# Substitutions in a minibinder against alpha-ribazole phosphatase

The target is alpha-ribazole phosphatase from unclassified Klosneuvirinae.

Target sequence: MEVYLIRHAESDFNVNPMDDKYADHCHLIQNGINQCNQLKKKLEDIKFDHVILSPLKRCIDTYNLTISKHESMIVLDECREYKQNKCDFLSNEIIVYESEQDILNRTKKFMLLLNELYKTNKYKKIAVFTHADFIFYLTCETVDEEYYGHWLDNTEYKIIIVRE

Starting binder sequence: GLSREERLAAAQVKLPQLEVEQVQMEAAADAVFSALNALYDSSDGLSKEAVADKIGHAERYFASQRRKYKFKILYTKRLIESLENQ

Predicted starting complex, target first:
């Protein structure tokens, strides 16, 4: 099963990181919209069987400007950003930051969830709209007691293979 | 698509750019923390708590930026090595 890990398009937090806002108050900037147009074109010939979204606005907006209106789409809290800043929370949430162990546990849970989807034998290609640090920890290996994962640019995607 | 030589040349240009960006990111971090630590030391009461929150935010932001450059530099070095050995 091929899983397309897609980082959201550029938002106002990405260019003004010290301007601390809740996720539902962060918006894609013009360059982020341009990135979505390019991403839409790259994805137009790919038939996804399922789409998984982070609940954060920047991921939902990226989805709505690219794939949009997919008949098999779900929003999953498990693929939201590593809870490190106010922009990683909705305005109706209580801010509780994650430790590194918390994000390692959560990405492991998400991988188990992908394995369950694989076992159904219903899905060949899945799109996951998510975040830079989530992808980093989801894909990380330990090198000299440090974590090294893939760190994607905005609207970049990485394909991972889920099997067994 | 790009040839092996074109990809190698692009990666060889990109690596020193990433290394400069990493140094610039660390310099920006030092400047931000120097300013916030001075503000914290001169603050009292509720103002001190607000500055501590900004310090924590900056710490977490720059930790993410360090993860970014650690990966990008390592990946680019490995790409150069792979392309040189083809």
């Amino acid at each position: 099963m091929e899983v397309y890990l897609i980082r959201h398009a550029e938002s106002d937090f990405n260019v003004n990181p010290m301007d601390d806002k809740y996720a539902d108050h962060c918006h894609l900037i013009q360059n982020g919209i341009n990135q979505c147009n390019q991403l839409k074109k790259k994805l137009e010939d790919i038939k996804f069987d399922h789409v998984i979204l982070s609940p954060l606005k920047r991921c939902i907006d990226t989805y709505n400007l690219t794939i949009s209106k997919h008949e098999s789409m779900i929003v999953l809290d498990e693929c939201r950003e590593y809870k490190q800043n106010k922009c990683d929370f909705l305005s109706n949430e209580i801010i509780v930051y994650e430790s590194e162990q918390d994000i390692l546990n959560r990405t492991k849970k998400f991988m188990l969830l992908l394995n369950e989807l694989y076992k159904t034998n219903k899905y060949k290609k899945i799109a996951v709209f998510t975040h830079a640090d989530f992808i980093f920890y989801l894909t990380c290996e330990t090198v000299d007691e440090e974590y090294y994962g893939h760190w994607l640019d905005n609207t970049e995607y990485k394909i991972i293979i889920v099997r067994e | 698509g790009l040839s092996r030589e074109e990809r190698l040349a692009a990666a060889q240009v990109k690596l020193p750019q990433l290394e400069v960006e990493q140094v610039q990111m660390e310099a920006a971090a030092d400047a931000v923390f120097s300013a916030l630590n001075a503000l914290y030391d001169s603050s009292d009461g509720l103002s001190k708590e607000a500055v501590a929150d900004k310090i924590g935010h900056a710490e977490r932001y720059f930790a993410s930026q360090r993860r970014k450059y650690k990966f990008k530099i390592l990946y680019t070095k490995r790409l150069i090595e792979s392309l040189e050995n083809q």

All structures and binding changes are computational predictions, not laboratory measurements.

## 1. Positions 68 and 71

The variant has tryptophan in place of binder Lys68, which lies against target Trp151, and tyrosine in place of Phe71, which touches target Gly149, His150 and Trp151. Predicted binding moves sharply downward from the starting design, which remains the current lead. Trp68 still meets Trp151, while Tyr71 shifts toward target Phe136 and Tyr147. The larger rings may crowd this patch, but their effects are not separated here.

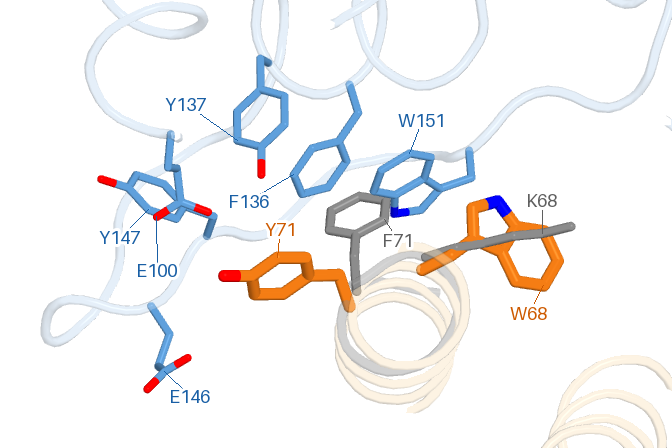
Tryptophan for Lys68 and tyrosine for Phe71 near target Phe136, Tyr147 and Trp151, with the old binder overlaid on the new pose (old side chains gray, new orange, target residues blue). The close-ups each come from a single predicted structure, whose polar contacts are dashed; the text goes by what most predictions agree on, which may be fewer bonds.

## 2. Positions 7 and 74

Lysine stands in place of binder Arg7, which has no persistent target contact, and phenylalanine in place of Leu74, which rests on target Tyr148. The result is predicted to be about as tight a binder as the current lead. Lys7 stays unengaged, and Phe74 additionally reaches target Val143 without evident benefit. Neither is kept.

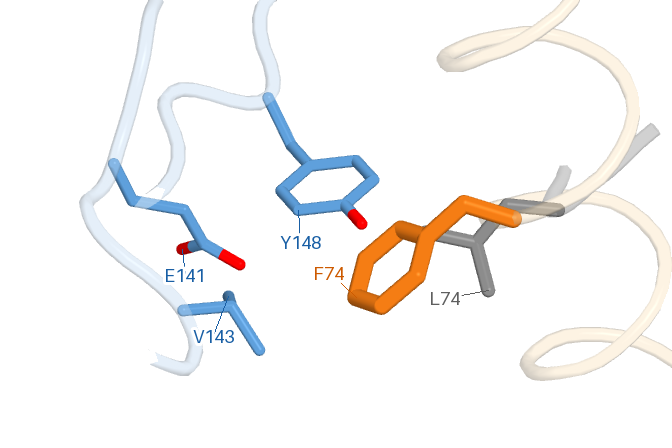
Phenylalanine for Leu74, with target Glu141, Val143 and Tyr148.

## 3. Position 61

Phenylalanine is tested in place of Tyr61, which touches target Pro17 and Met18. Introducing it leaves modelled affinity essentially unchanged, and it is not retained. Phe61 keeps only the Pro17 contact, suggesting that the hydroxyl contributes little.

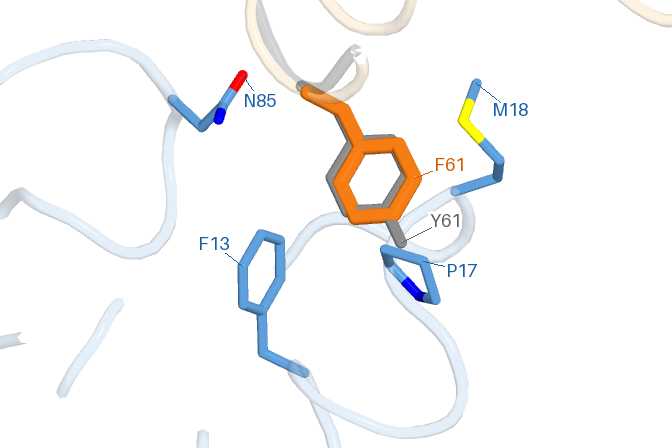
Phenylalanine for Tyr61, with target Pro17 and Met18.

## 4. Positions 64 and 70

This variant has glycine in place of Ser64, which hydrogen-bonds to target Asp133, and alanine in place of Lys70, which forms a salt bridge with target Glu146 and touches Tyr148. With both made, the binder is expected to bind worse, so the current lead stands. Gly64 only grazes target Trp151, and Ala70 has no lasting partner. Either lost polar interaction could be responsible, as could glycine's low helix propensity.

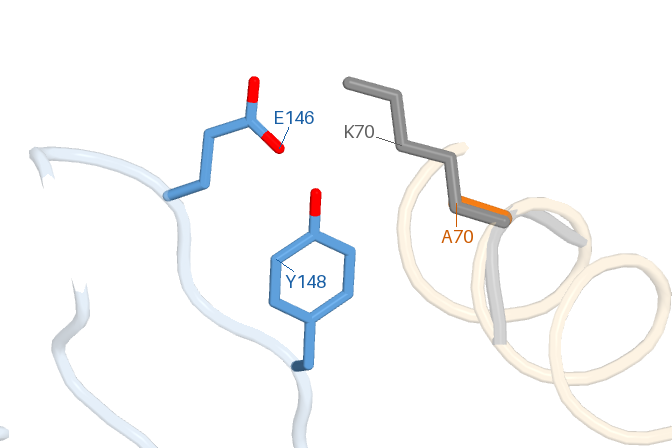
Alanine for Lys70, with target Glu146 and Tyr148.

## 5. Position 58

Glycine stands in place of Ala58, whose methyl group meets target Met18. Relative to the current lead, computed affinity stays near baseline, and alanine remains. Gly58 scarcely reaches Met18, and binder Tyr61 loses its contact there, so this packing appears dispensable.

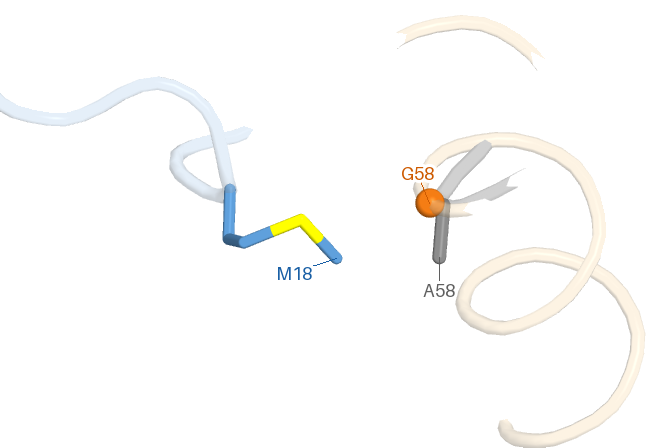
Glycine for Ala58, with target Met18.

## 6. Position 64

The substitution is tyrosine in place of Ser64, the hydrogen-bond partner of target Asp133. Predicted binding shows no clear movement, and serine stays. Tyr64 instead hydrogen-bonds to target Arg7 and lies against Phe13 and Trp151, while binder His57 loses hold of target Asn85. The gains and losses may cancel.

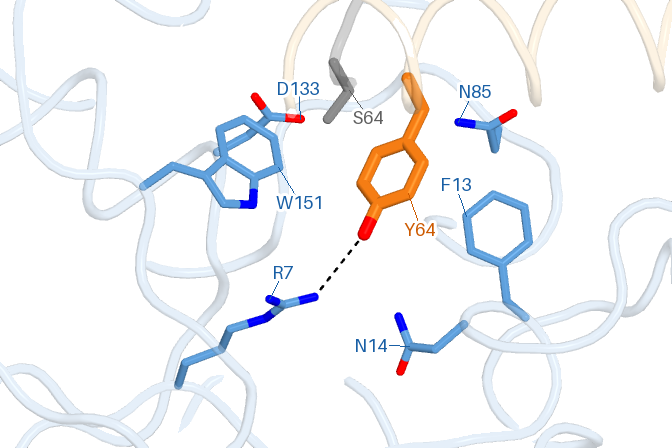
Tyrosine for Ser64, with target Arg7, Phe13, Asp133 and Trp151.

## 7. Position 60

Glutamate is put in place of Arg60, which lies along target Gln84 and Tyr97 and hydrogen-bonds to both, to Gln84 through its backbone. The variant is modelled as a far looser binder than the current lead and is dropped. It yields no reliable bound arrangement. A short, acidic side chain probably cannot replace arginine's reach and hydrogen-bond donors.

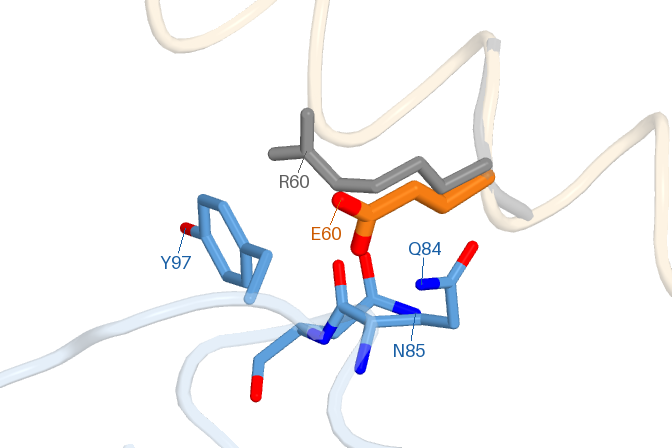
Glutamate for Arg60, overlaid on the earlier design's pose, with target Gln84, Asn85 and Tyr97.

## 8. Position 67

Isoleucine stands in place of Arg67, which contacts target Tyr82, Phe136 and Tyr137, hydrogen-bonds to Tyr137 and forms a salt bridge with Asp133. Introducing it decreases predicted affinity, so arginine stays. Ile67 touches only Phe136, suggesting that a compact hydrophobic group cannot serve a site that is both aromatic and acidic.

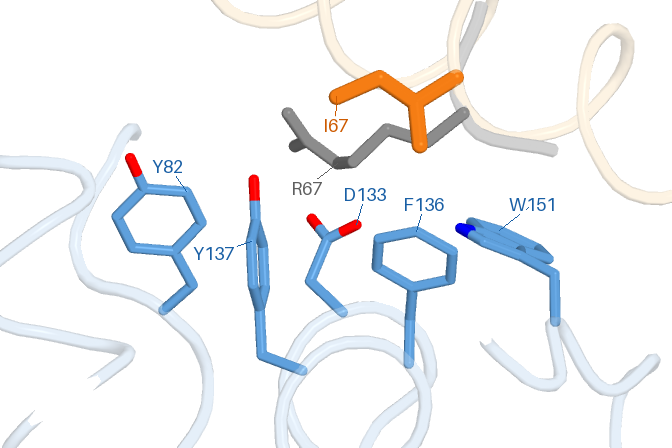
Isoleucine for Arg67, with target Tyr82, Asp133, Phe136 and Tyr137.

## 9. Position 74

The variant carries tyrosine in place of Leu74, a neighbour of target Tyr148. With this substitution, the binder is expected to bind about equally well, and leucine is retained. Tyr74 keeps the contact, and binder Lys70 gains a hydrogen bond to the target Tyr147 backbone. An aromatic ring seems to offer no advantage here.

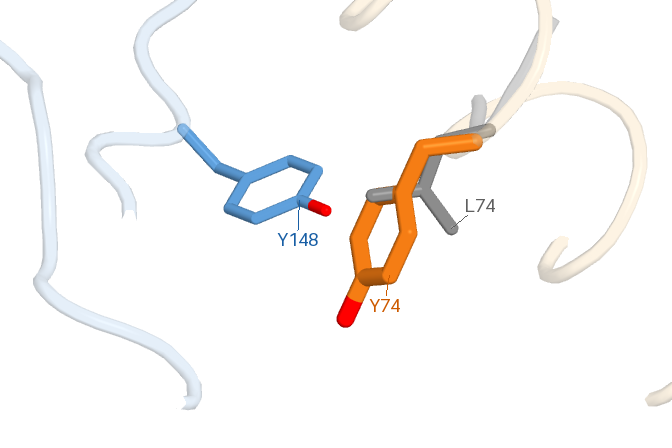
Tyrosine for Leu74, with target Tyr148.

## 10. Positions 17 and 70

Glutamate stands in place of binder Gln17, which lacks a stable target contact, and arginine in place of Lys70, which pairs with target Glu146 and touches Tyr148. Together they raise computed affinity above baseline, and the variant becomes the current lead. Glu17 stays unengaged. Arg70 keeps the salt bridge, lies against Glu146 and hydrogen-bonds to the target Tyr147 backbone. Its guanidinium group may suit these adjacent acceptors, although a contribution from Glu17 cannot be excluded.

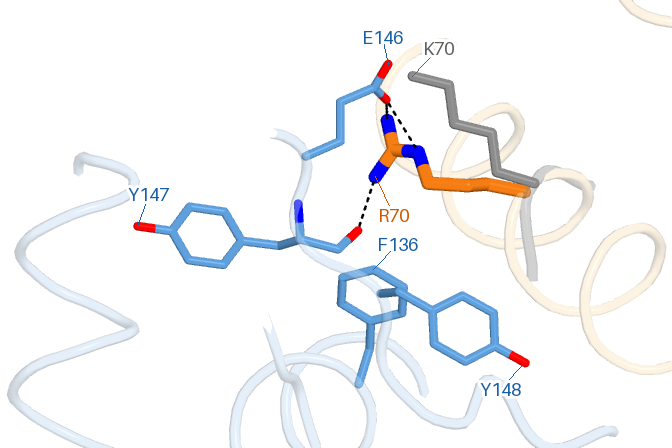
Arginine for Lys70, with target Glu146, Tyr147 and Tyr148.

## 11. Position 72

Asparagine is tested in place of Lys72, which forms a salt bridge with target Asp153. Predicted binding moves downward, and lysine stays. Short and neutral, Asn72 merely brushes target Trp151, so the lost charge pair is the likely cause.

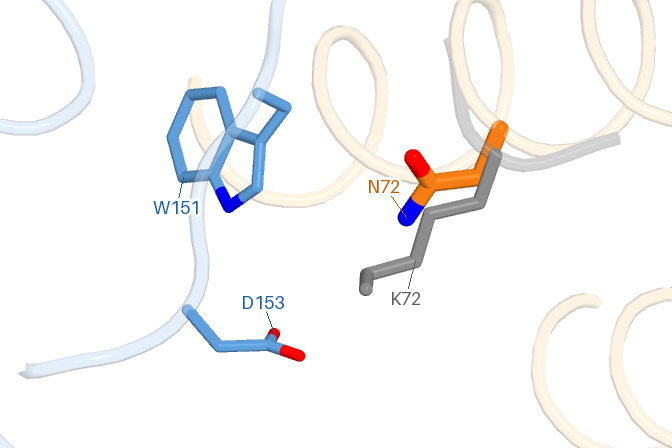
Asparagine for Lys72, with target Trp151 and Asp153.

## 12. Positions 67 and 78

This variant has phenylalanine in place of Arg67 and aspartate in place of Arg78. Arg67 now engages target Gln84 and Trp151 besides its earlier partners, whereas Arg78 only skims target Glu141, Val143 and Tyr148. The result is a much looser binder in the model and is discarded. Its placement is too uncertain to assign contacts. Losing the salt bridge to target Asp133 and bringing an acid near Glu141 could each contribute.

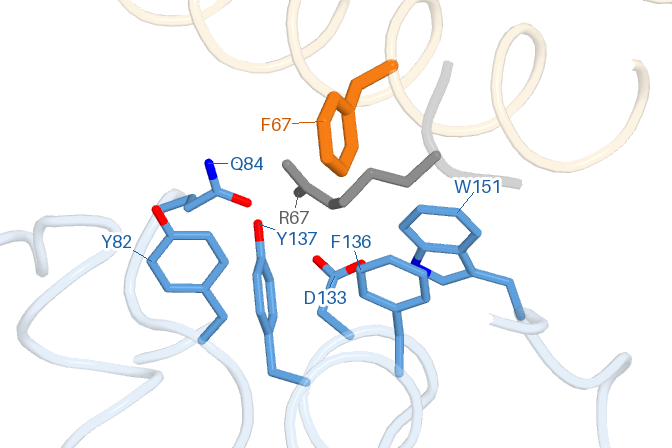
Phenylalanine for Arg67, with target Tyr82, Asp133, Phe136 and Tyr137.

## 13. Position 67

Aspartate stands in place of Arg67, the partner of target Asp133 and the surrounding aromatic rings. Introducing it greatly decreases predicted affinity, and it is not kept. Asp67 makes only glancing contact with target Trp151, and binder Ser64 loses its bond to Asp133. Repulsion between the acids probably compounds the loss of arginine's contacts.

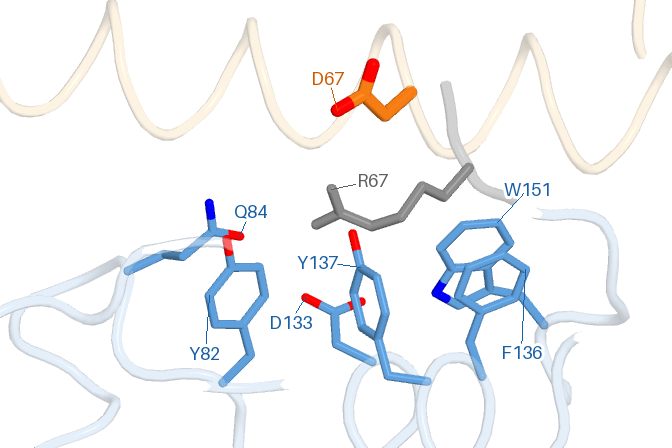
Aspartate for Arg67, with target Asp133, Tyr137 and Trp151.

## 14. Position 68

Tryptophan in place of Lys68, which rests against target Trp151, is now tested alone. With it, the binder is expected to bind far worse, so lysine remains. No dependable complex emerges. The bulky indole may not fit where a flexible lysine does, which could also account for variant 1.

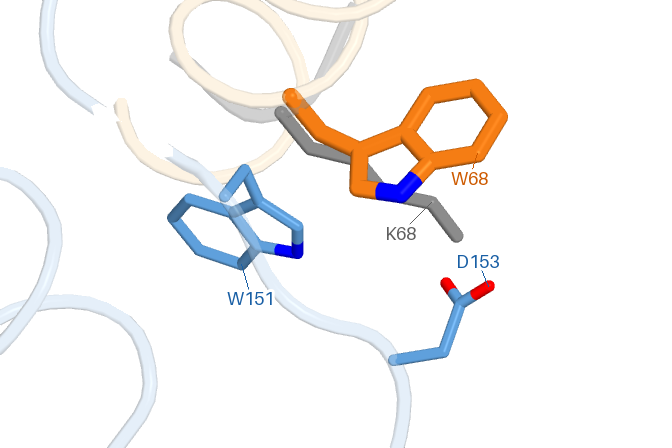
Tryptophan for Lys68, with target Trp151 and Asp153.

## 15. Position 71

Leucine is put in place of Phe71, which covers the target stretch from Tyr148 to Trp151. Against the current lead, it lowers computed affinity steeply and is dropped. Leu71 trades Tyr148 for target Phe136, while binder Arg67 loses contact with target Tyr82 and Gln84. The branched side chain may disturb how the helix sits.

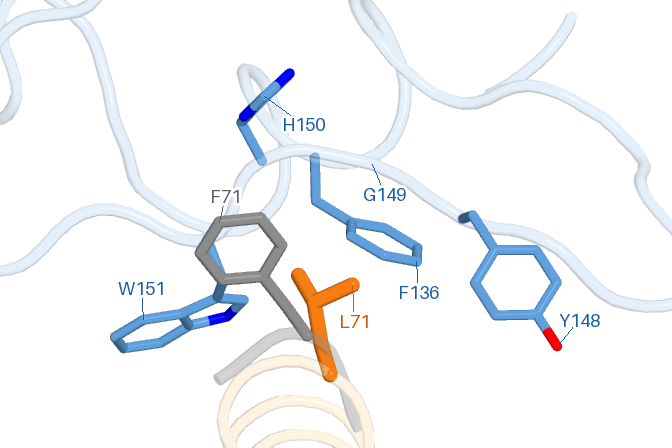
Leucine for Phe71, with target Phe136 and Tyr148 through Trp151.

## 16. Positions 71 and 72

The variant has tryptophan in place of Phe71, which covers that same stretch, and alanine in place of Lys72, the partner of target Asp153. Predicted binding moves far downward, and neither is retained. Trp71 touches target Gly149 through Trp151 but not Tyr148, and Ala72 has no consistent contact. The missing salt bridge probably matters, as in variant 11, but tryptophan's share is unresolved.

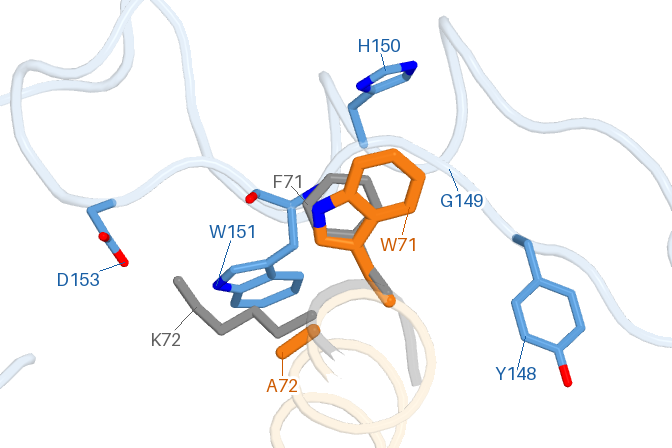
Tryptophan for Phe71 and alanine for Lys72, with target Tyr148 through Trp151 and Asp153.

## 17. Position 71

Glycine stands in place of Phe71, whose ring spans target Tyr148 through Trp151. The variant is predicted to be a tighter binder and becomes the current lead. Gly71 hardly touches the target, but binder Arg70 gains contact with target Tyr148, Lys72 with target Trp151, and His57 hydrogen-bonds to target Asn85. Binder Arg67 loses its hydrogen bonds to target Gln84 and Tyr137. Removing the side chain may let its neighbours settle against the target, though leucine's result shows that smaller is not automatically better.

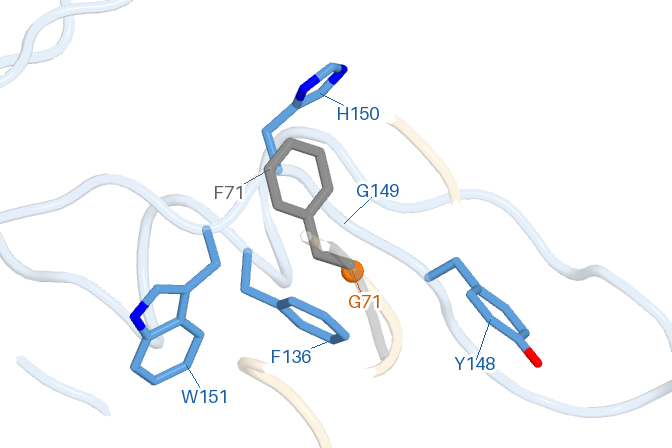
Glycine for Phe71, with target Phe136 and Tyr148 through Trp151.

## 18. Positions 70 and 71

Lysine returns in place of Arg70, which engages target Tyr147 and Tyr148, and phenylalanine in place of Gly71, which skims target Phe136, Tyr148 and Gly149. Introducing both decreases modelled affinity, and the current lead stands. Lys70 keeps arginine's contacts and pairs with target Glu146, and Phe71 covers target Gly149 through Trp151. Losses elsewhere, including binder Tyr75's hydrogen bond to target Glu141, may outweigh these gains.

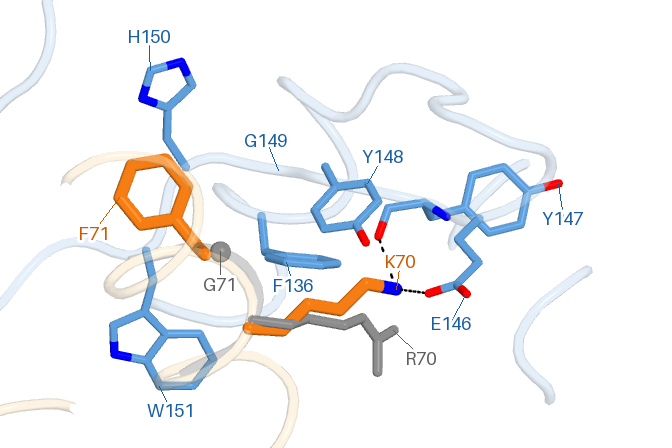
Lysine for Arg70 and phenylalanine for Gly71, with target Glu146 through Trp151.

## The resulting design and the target's preferences

The best design is variant 17: GLSREERLAAAQVKLPELEVEQVQMEAAADAVFSALNALYDSSDGLSKEAVADKIGHAERYFASQRRKYRGKILYTKRLIESLENQ

It carries Glu17, Arg70 and Gly71 and is predicted to bind far better than the starting design, through a confidently modelled interface.

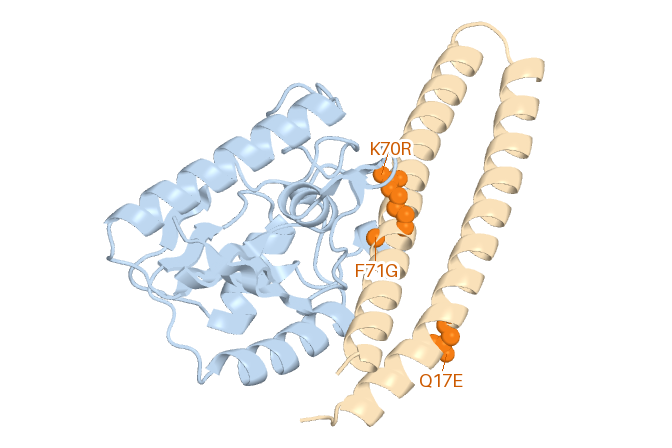
The final complex, with the target pale blue, the binder pale orange and side chains that differ from the start as orange spheres.

The predictions favor long, basic side chains along the binder's second helix. The clearest cases are Arg60 at target Gln84 and Tyr97, Arg67 at target Asp133 and its aromatic neighbours, and Lys72 at target Asp153. They also favor lysine over tryptophan at position 68, beside target Trp151, and glycine at position 71. Arginine appears suitable at position 70, although it is never tested alone. Binder His57, Tyr75 and Arg78 extend the modelled interface, but their individual contributions are untested.

The substitutions tried at positions 58, 61 and 74, and tyrosine at 64, make little predicted difference, so added contacts alone are a poor guide. The predictions disfavor acids at 60 or 67, isoleucine at 67, loss of the positive charge at 72, and leucine at 71.